Scientist: The target is bacterial adenine phosphoribosyltransferase: MNLKDYIREVPDYPKKDVSFKDITPLISNINAFKFCLDRMSYLINSIEKKVEYFASIDARGFIFGSALSDRLNIPNILIRKKGKLPPPVLSQNYNLEYGTSEIQVSKLTIPKEKNILIIDDLIASGGSAEASSILMESAGNNVLGICVGIKLSYLNPEKVFKKEIYSVCNY

The starting minibinder is: SEFKERMVAHLARVQELEEQVQNGEITIAEFERLFEETLQRVFDDIDANGGELTQGVIILLYELMDIREDVLAQ

All structures and binding effects discussed here are computed, not measured.

What happens with p.Phe43Asn and p.Leu61Phe in the binder? Phe43, in helix 2, rests on the target's Pro14 and Lys15, and Leu61, in helix 3, on Pro14.

Colleague: The pair is predicted to strengthen binding and becomes the template. Asn43 hydrogen-bonds to the backbone of that target loop, while Phe61 covers Pro14, Lys15 and Val18. A polar partner for the backbone and a broader hydrophobic surface probably both suit the loop, though their effects can't be separated.

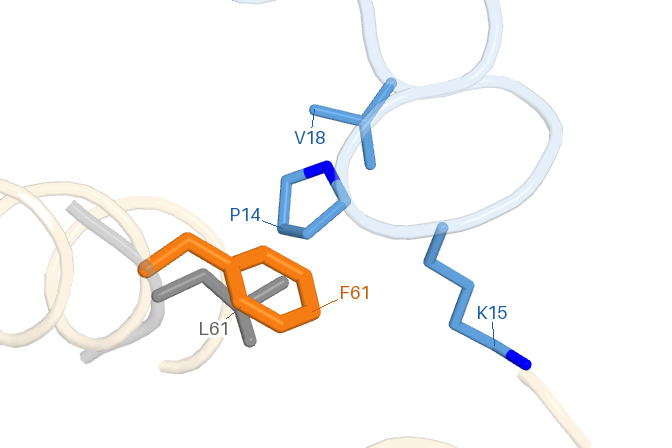
The p.Leu61Phe substitution by the target's Pro14, Lys15 and Val18, with the old side chain gray, the new one orange and target residues blue. Here and below, any dashes link polar atoms that lie close in one sampled model; only those that persist from model to model count as bonds in the text.

Scientist: Binder Asp66, in helix 3, forms a salt bridge with the target's Lys81. What does p.Asp66Ser do?

Colleague: Predicted binding is about the same, so the template stays. Ser66 only grazes the target's Arg60 and Lys81, suggesting that the salt bridge adds little.

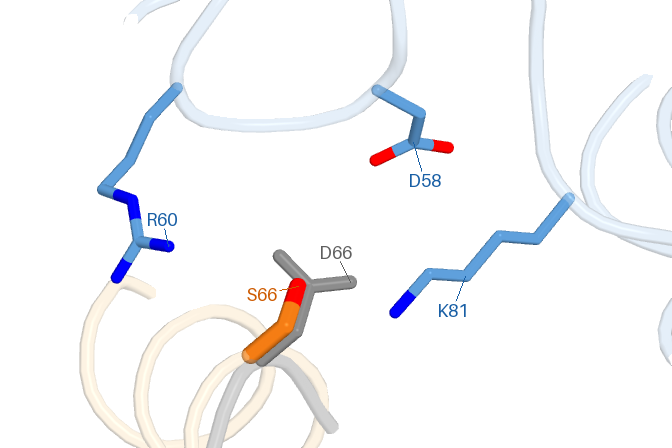
The p.Asp66Ser substitution with the target's Asp58, Arg60 and Lys81.

Scientist: How about p.Ile46Met, p.Leu60Pro and p.Asp70Glu? Ile46 in helix 2 touches target Lys15. In helix 3, Leu60 touches target Tyr98, and Asp70 pairs with target Lys81 close to target Asp58.

Colleague: This design is expected to hurt badly and is dropped. It yields no reliable bound arrangement, so contacts can't explain the result. Proline may disrupt helix 3, but that is an inference.

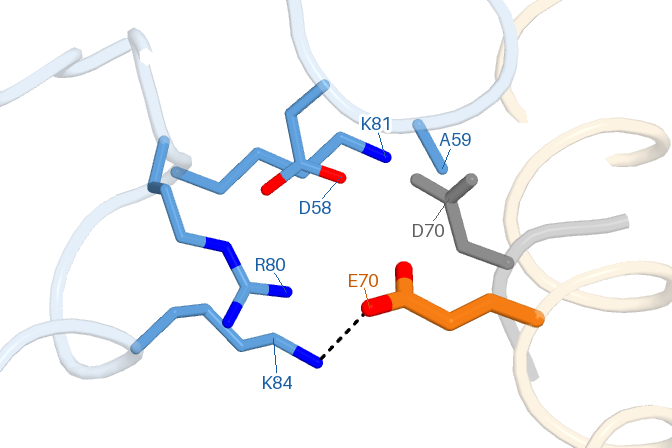
The p.Asp70Glu substitution with the target's Asp58, Lys81 and Lys84.

Scientist: And p.Asp70Ser alone, at that position between the target's Lys81 and Asp58?

Colleague: It is expected to help, and the template takes it up. Ser70 hydrogen-bonds to the target's Asp58 and Lys84 and lies against Lys81, which now pairs with binder Glu63 instead of Glu18. A small neutral hydroxyl probably turns repulsion from Asp58 into a favorable contact.

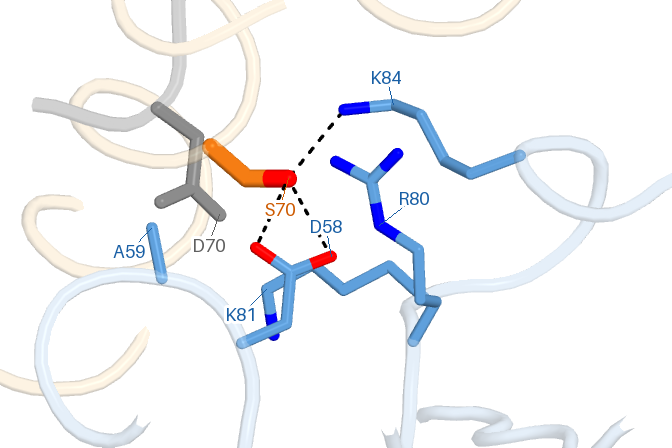
The p.Asp70Ser substitution with the target's Asp58, Lys81 and Lys84.

Scientist: Binder Asp66 now scarcely reaches the target's Lys81. What comes of p.Asp66Glu?

Colleague: No real change in binding is predicted, and Asp66 remains. The longer acid merely brushes the target's Asp58 and Lys81, so extra reach apparently finds no useful partner.

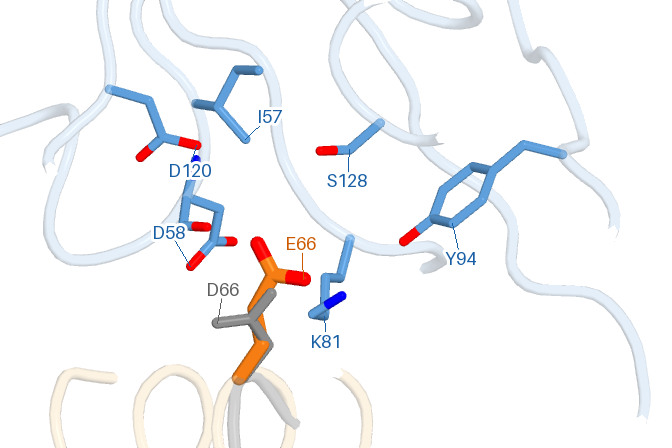
The p.Asp66Glu substitution with the target's Asp58, Lys81 and Tyr94.

Scientist: Take p.Ile58Val, p.Tyr62Gln and p.Ser70Pro, all in helix 3. Ile58 touches target Val18 and Leu155. Tyr62 sits among target Phe20, Leu122, Ala124 and Leu152, bonding to the Lys21 backbone, and Ser70 bonds to target Asp58 and Lys84.

Colleague: Together they are predicted to weaken binding greatly, and none is kept. Val58 loses Val18, Gln62 hardly engages the hydrophobic pocket, and Pro70 rests on target Ala59 without serine's hydrogen bonds. Any of these losses could contribute.

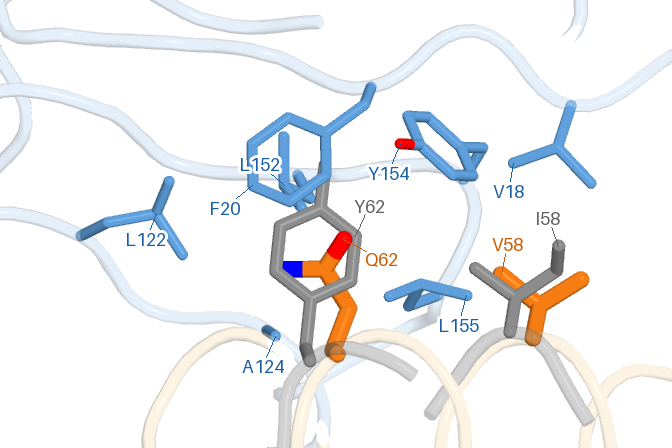
The p.Tyr62Gln and p.Ile58Val substitutions with the target's Val18, Phe20, Leu122, Leu152 and Leu155.

Scientist: In helix 1, binder Val8 leans on the target's Tyr98. How does p.Val8Thr fare?

Colleague: It is expected to make little difference, so valine stays. Thr8 keeps the contact and adds a hydrogen bond to the Tyr98 backbone, which may only repay the cost of taking its hydroxyl out of water.

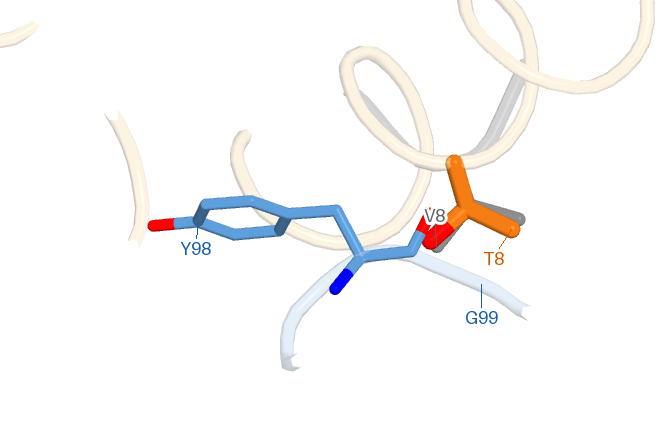
The p.Val8Thr substitution with the target's Tyr98 and Gly99.

Scientist: What about p.Val57Ile, p.Asp66Ser and p.Glu69Gln in helix 3? Val57 and Asp66 only skim target Tyr98 and Lys81, respectively, while Glu69 has a salt bridge to target Arg60.

Colleague: The combination is predicted to strengthen binding and is the new template. Ile57 reaches Tyr98, Ser66 hydrogen-bonds to Lys81, and Gln69 hydrogen-bonds to Arg60, although binder Glu63 loses its salt bridge to Lys81. Fuller packing and less negative charge near target Asp58 are plausible reasons. Ser66 alone was neutral in an earlier template, so no single substitution can take the credit.

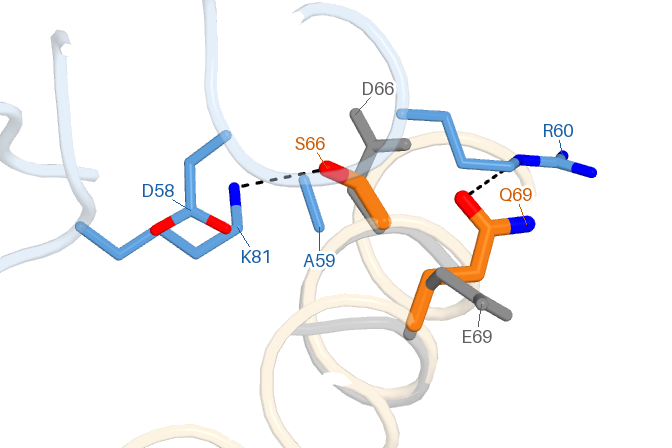
The p.Glu69Gln and p.Asp66Ser substitutions with the target's Asp58, Arg60 and Lys81.

Scientist: Consider p.Ile46Val, p.Ile59Met and p.Ser70Glu. Ile46 touches target Lys15, Ile59 in helix 3 touches target Ser125 and Leu155, and Ser70 bonds to target Asp58 and Lys84.

Colleague: Much weaker binding is predicted, so the template stands. Val46 holds on to Lys15, but Met59 trades Leu155 for target Ala124. Glu70 pairs with target Lys81 while returning negative charge to Asp58's side, a likely penalty. Binder Leu11 and Gln15 also lose their contacts with the target's Gly99 to Ser101 stretch.

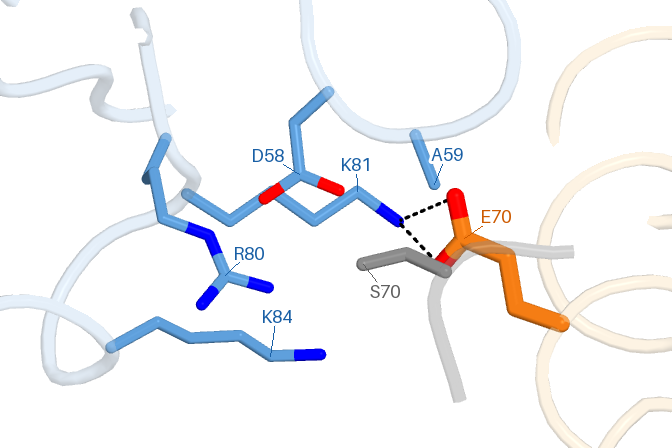
The p.Ser70Glu substitution with the target's Asp58, Ala59 and Lys81.

Scientist: And p.Leu53Ile, p.Glu63Arg and p.Val71Pro? Leu53, in a binder loop, touches target Lys15, Asp17 and Val18. In helix 3, Glu63 bonds to target Tyr94 and Ser101 and rests on Leu96, while Val71 just grazes target Lys84.

Colleague: These are expected to hurt and are set aside. Ile53 loses Asp17, Arg63 gives up Tyr94 for the target's Gly99 backbone, and Pro71 meets target Ala59. Binder Ile57 and Ile58 also slip off target Tyr98 and Val18. Lost packing, added positive charge near target Lys81 or a strained helix could be responsible.

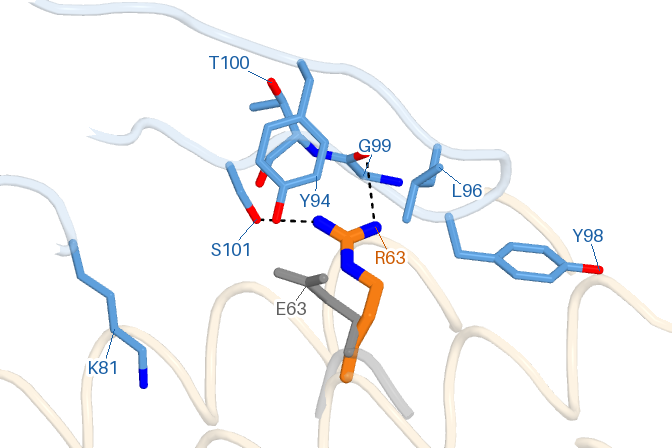
The p.Glu63Arg substitution with the target's Tyr94, Leu96, Gly99 and Ser101.

Scientist: Back at binder Val8, against the target's Tyr98, what does p.Val8Lys give?

Colleague: Binding is predicted to stay much as it is, and so does the template. Lys8 still lies against Tyr98. Since threonine is tolerated too, this position probably needs only a modest contact.

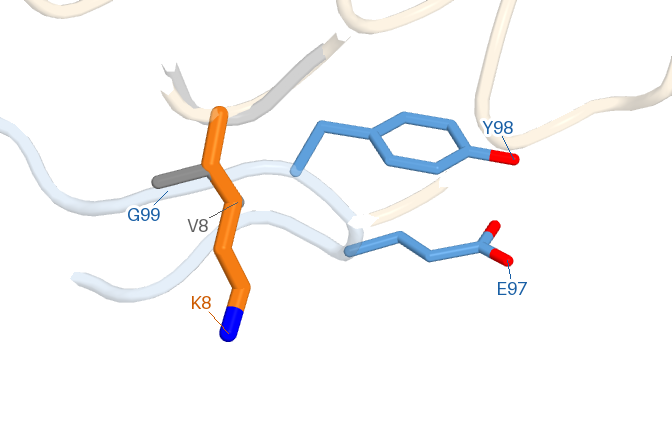
The p.Val8Lys substitution with the target's Glu97, Tyr98 and Gly99.

Scientist: What of p.Gln15Tyr, p.Thr54Met and p.Ser70Tyr? Gln15 in helix 1 bonds to target Ser101 and the Thr100 backbone, Thr54 in the loop skims target Tyr98, and Ser70 bonds to target Asp58 and Lys84.

Colleague: They are expected to hurt severely and go no further. Tyr15 loses glutamine's hydrogen bonds, Met54 remains peripheral, and Tyr70 bonds to Lys84 but not Asp58. The rings may be too bulky for these polar sites, though neither is tested alone.

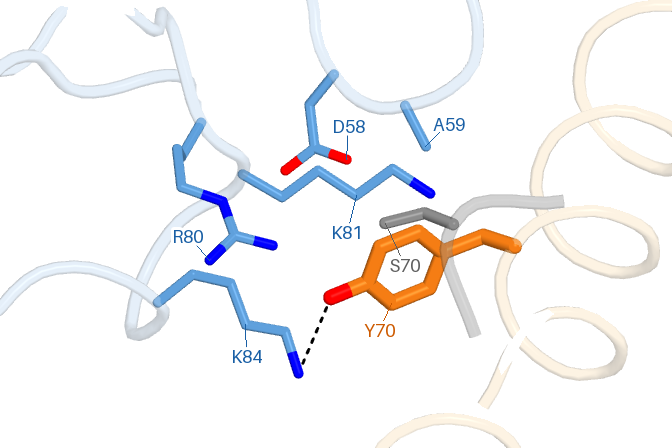
The p.Ser70Tyr substitution with the target's Asp58, Ala59 and Lys84.

Scientist: How do p.Leu53Phe and p.Phe61Ser do? Both original residues touch target Lys15 and Val18, with Leu53 also on Asp17 and Phe61 on Pro14.

Colleague: The prediction is a large loss of binding, leaving the template unchanged. Phe53 no longer touches Asp17, and Ser61 reaches only Pro14. Serine probably leaves a gap against the target loop that a larger residue at 53 doesn't fill.

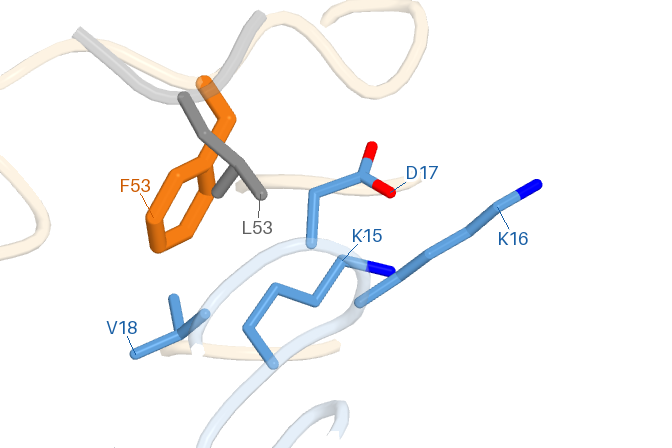
The p.Leu53Phe substitution with the target's Lys15, Asp17 and Val18.

Scientist: Binder Leu11, in helix 1, sits on the target's Gly99. What follows from p.Leu11His?

Colleague: It is expected neither to help nor to hurt, and leucine is retained. His11 keeps Gly99 and hydrogen-bonds to the target's Tyr98 backbone, but binder Ile57 loses Tyr98. The gain and loss may cancel.

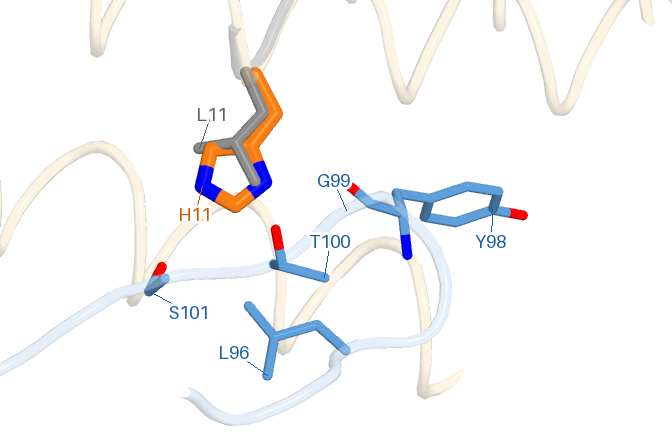
The p.Leu11His substitution with the target's Tyr98 and Gly99.

Scientist: And p.Glu18Leu with p.Phe61Glu? Glu18 in helix 1 forms a salt bridge with target Lys84, and Phe61 covers target Pro14, Lys15 and Val18.

Colleague: This design is predicted to weaken binding and isn't adopted. Leu18 touches target Lys81 but cannot form a salt bridge. Glu61 keeps only Pro14, and binder Ile58 loses Val18. As with serine, the result fits a need for hydrophobic bulk at 61, though each comes with another substitution.

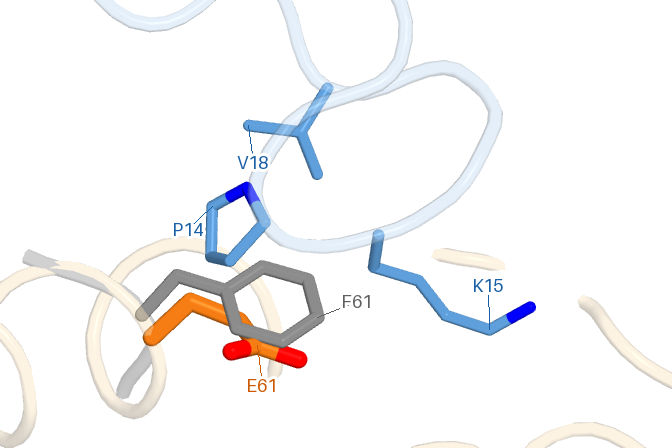
The p.Phe61Glu substitution with the target's Pro14, Lys15 and Val18.

Scientist: What happens with p.Phe3Val, p.Ile46Tyr and p.Ser70Trp? Phe3 in helix 1 touches target Tyr98, Ile46 touches target Lys15, and Ser70 bonds to target Asp58 and Lys84.

Colleague: They are expected to hurt a great deal, so the template holds. Val3 has no lasting target contact, Tyr46 still touches Lys15, and Trp70 rests on target Ala59 without serine's hydrogen bonds. Binder Asn43 also loses its bond to the target's Pro14 backbone. Lost packing at 3 and crowding at 70 may both matter.

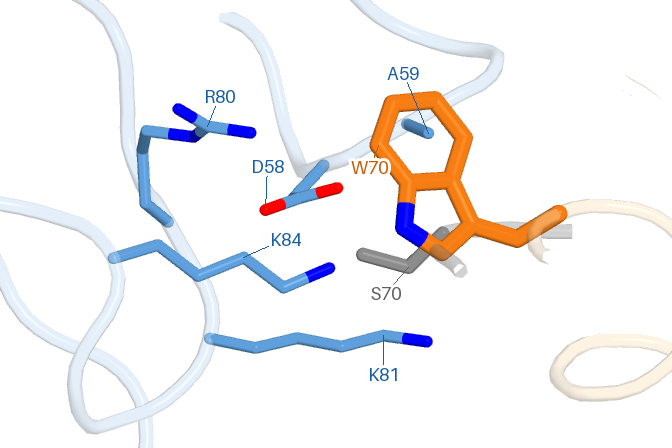
The p.Ser70Trp substitution with the target's Asp58, Ala59 and Lys84.

Scientist: Which design is best overall?

Colleague: The template carrying p.Phe43Asn, p.Val57Ile, p.Leu61Phe, p.Asp66Ser, p.Glu69Gln and p.Asp70Ser. It is predicted to bind far more strongly than the start, with a confidently modelled interface. Its sequence is: SEFKERMVAHLARVQELEEQVQNGEITIAEFERLFEETLQRVNDDIDANGGELTQGIIILFYELMSIRQSVLAQ

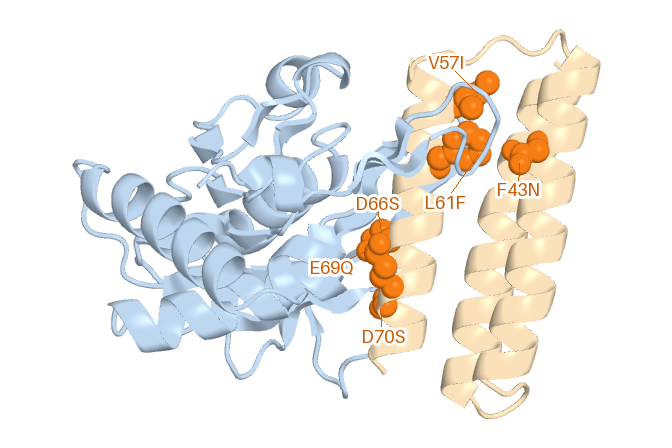
The final complex, with the target pale blue, the binder pale orange and side chains that differ from the start as orange spheres.

Scientist: So what does this target want from a binder?

Colleague: The predictions favor small, neutral hydrogen-bonding groups around the target's Asp58, Arg60, Lys81 and Lys84. Binder Ser70 has the clearest support, with Ser66 and Gln69 alongside it. Against the target's Pro14 to Val18 loop, they favor aromatic Phe61, aliphatic Leu53 and Asn43 bonding to the backbone.

The best design also sets Tyr62 in the target's Phe20 pocket, Ile58 and Ile59 on target Leu155, and Phe3, Ile57 and Leu60 around target Tyr98. Binder Gln15 and Glu63 supply hydrogen bonds to target Ser101. Binder positions 8, 11 and 66 tolerate the alternatives tried, and an added hydrogen bond there is no guarantee of better predicted binding.

The predictions argue against an acid at 70, even one paired with target Lys81. On less direct evidence from combined substitutions, they also disfavor large rings at 70, small or polar replacements for Phe61 and Tyr62, and proline in helix 3.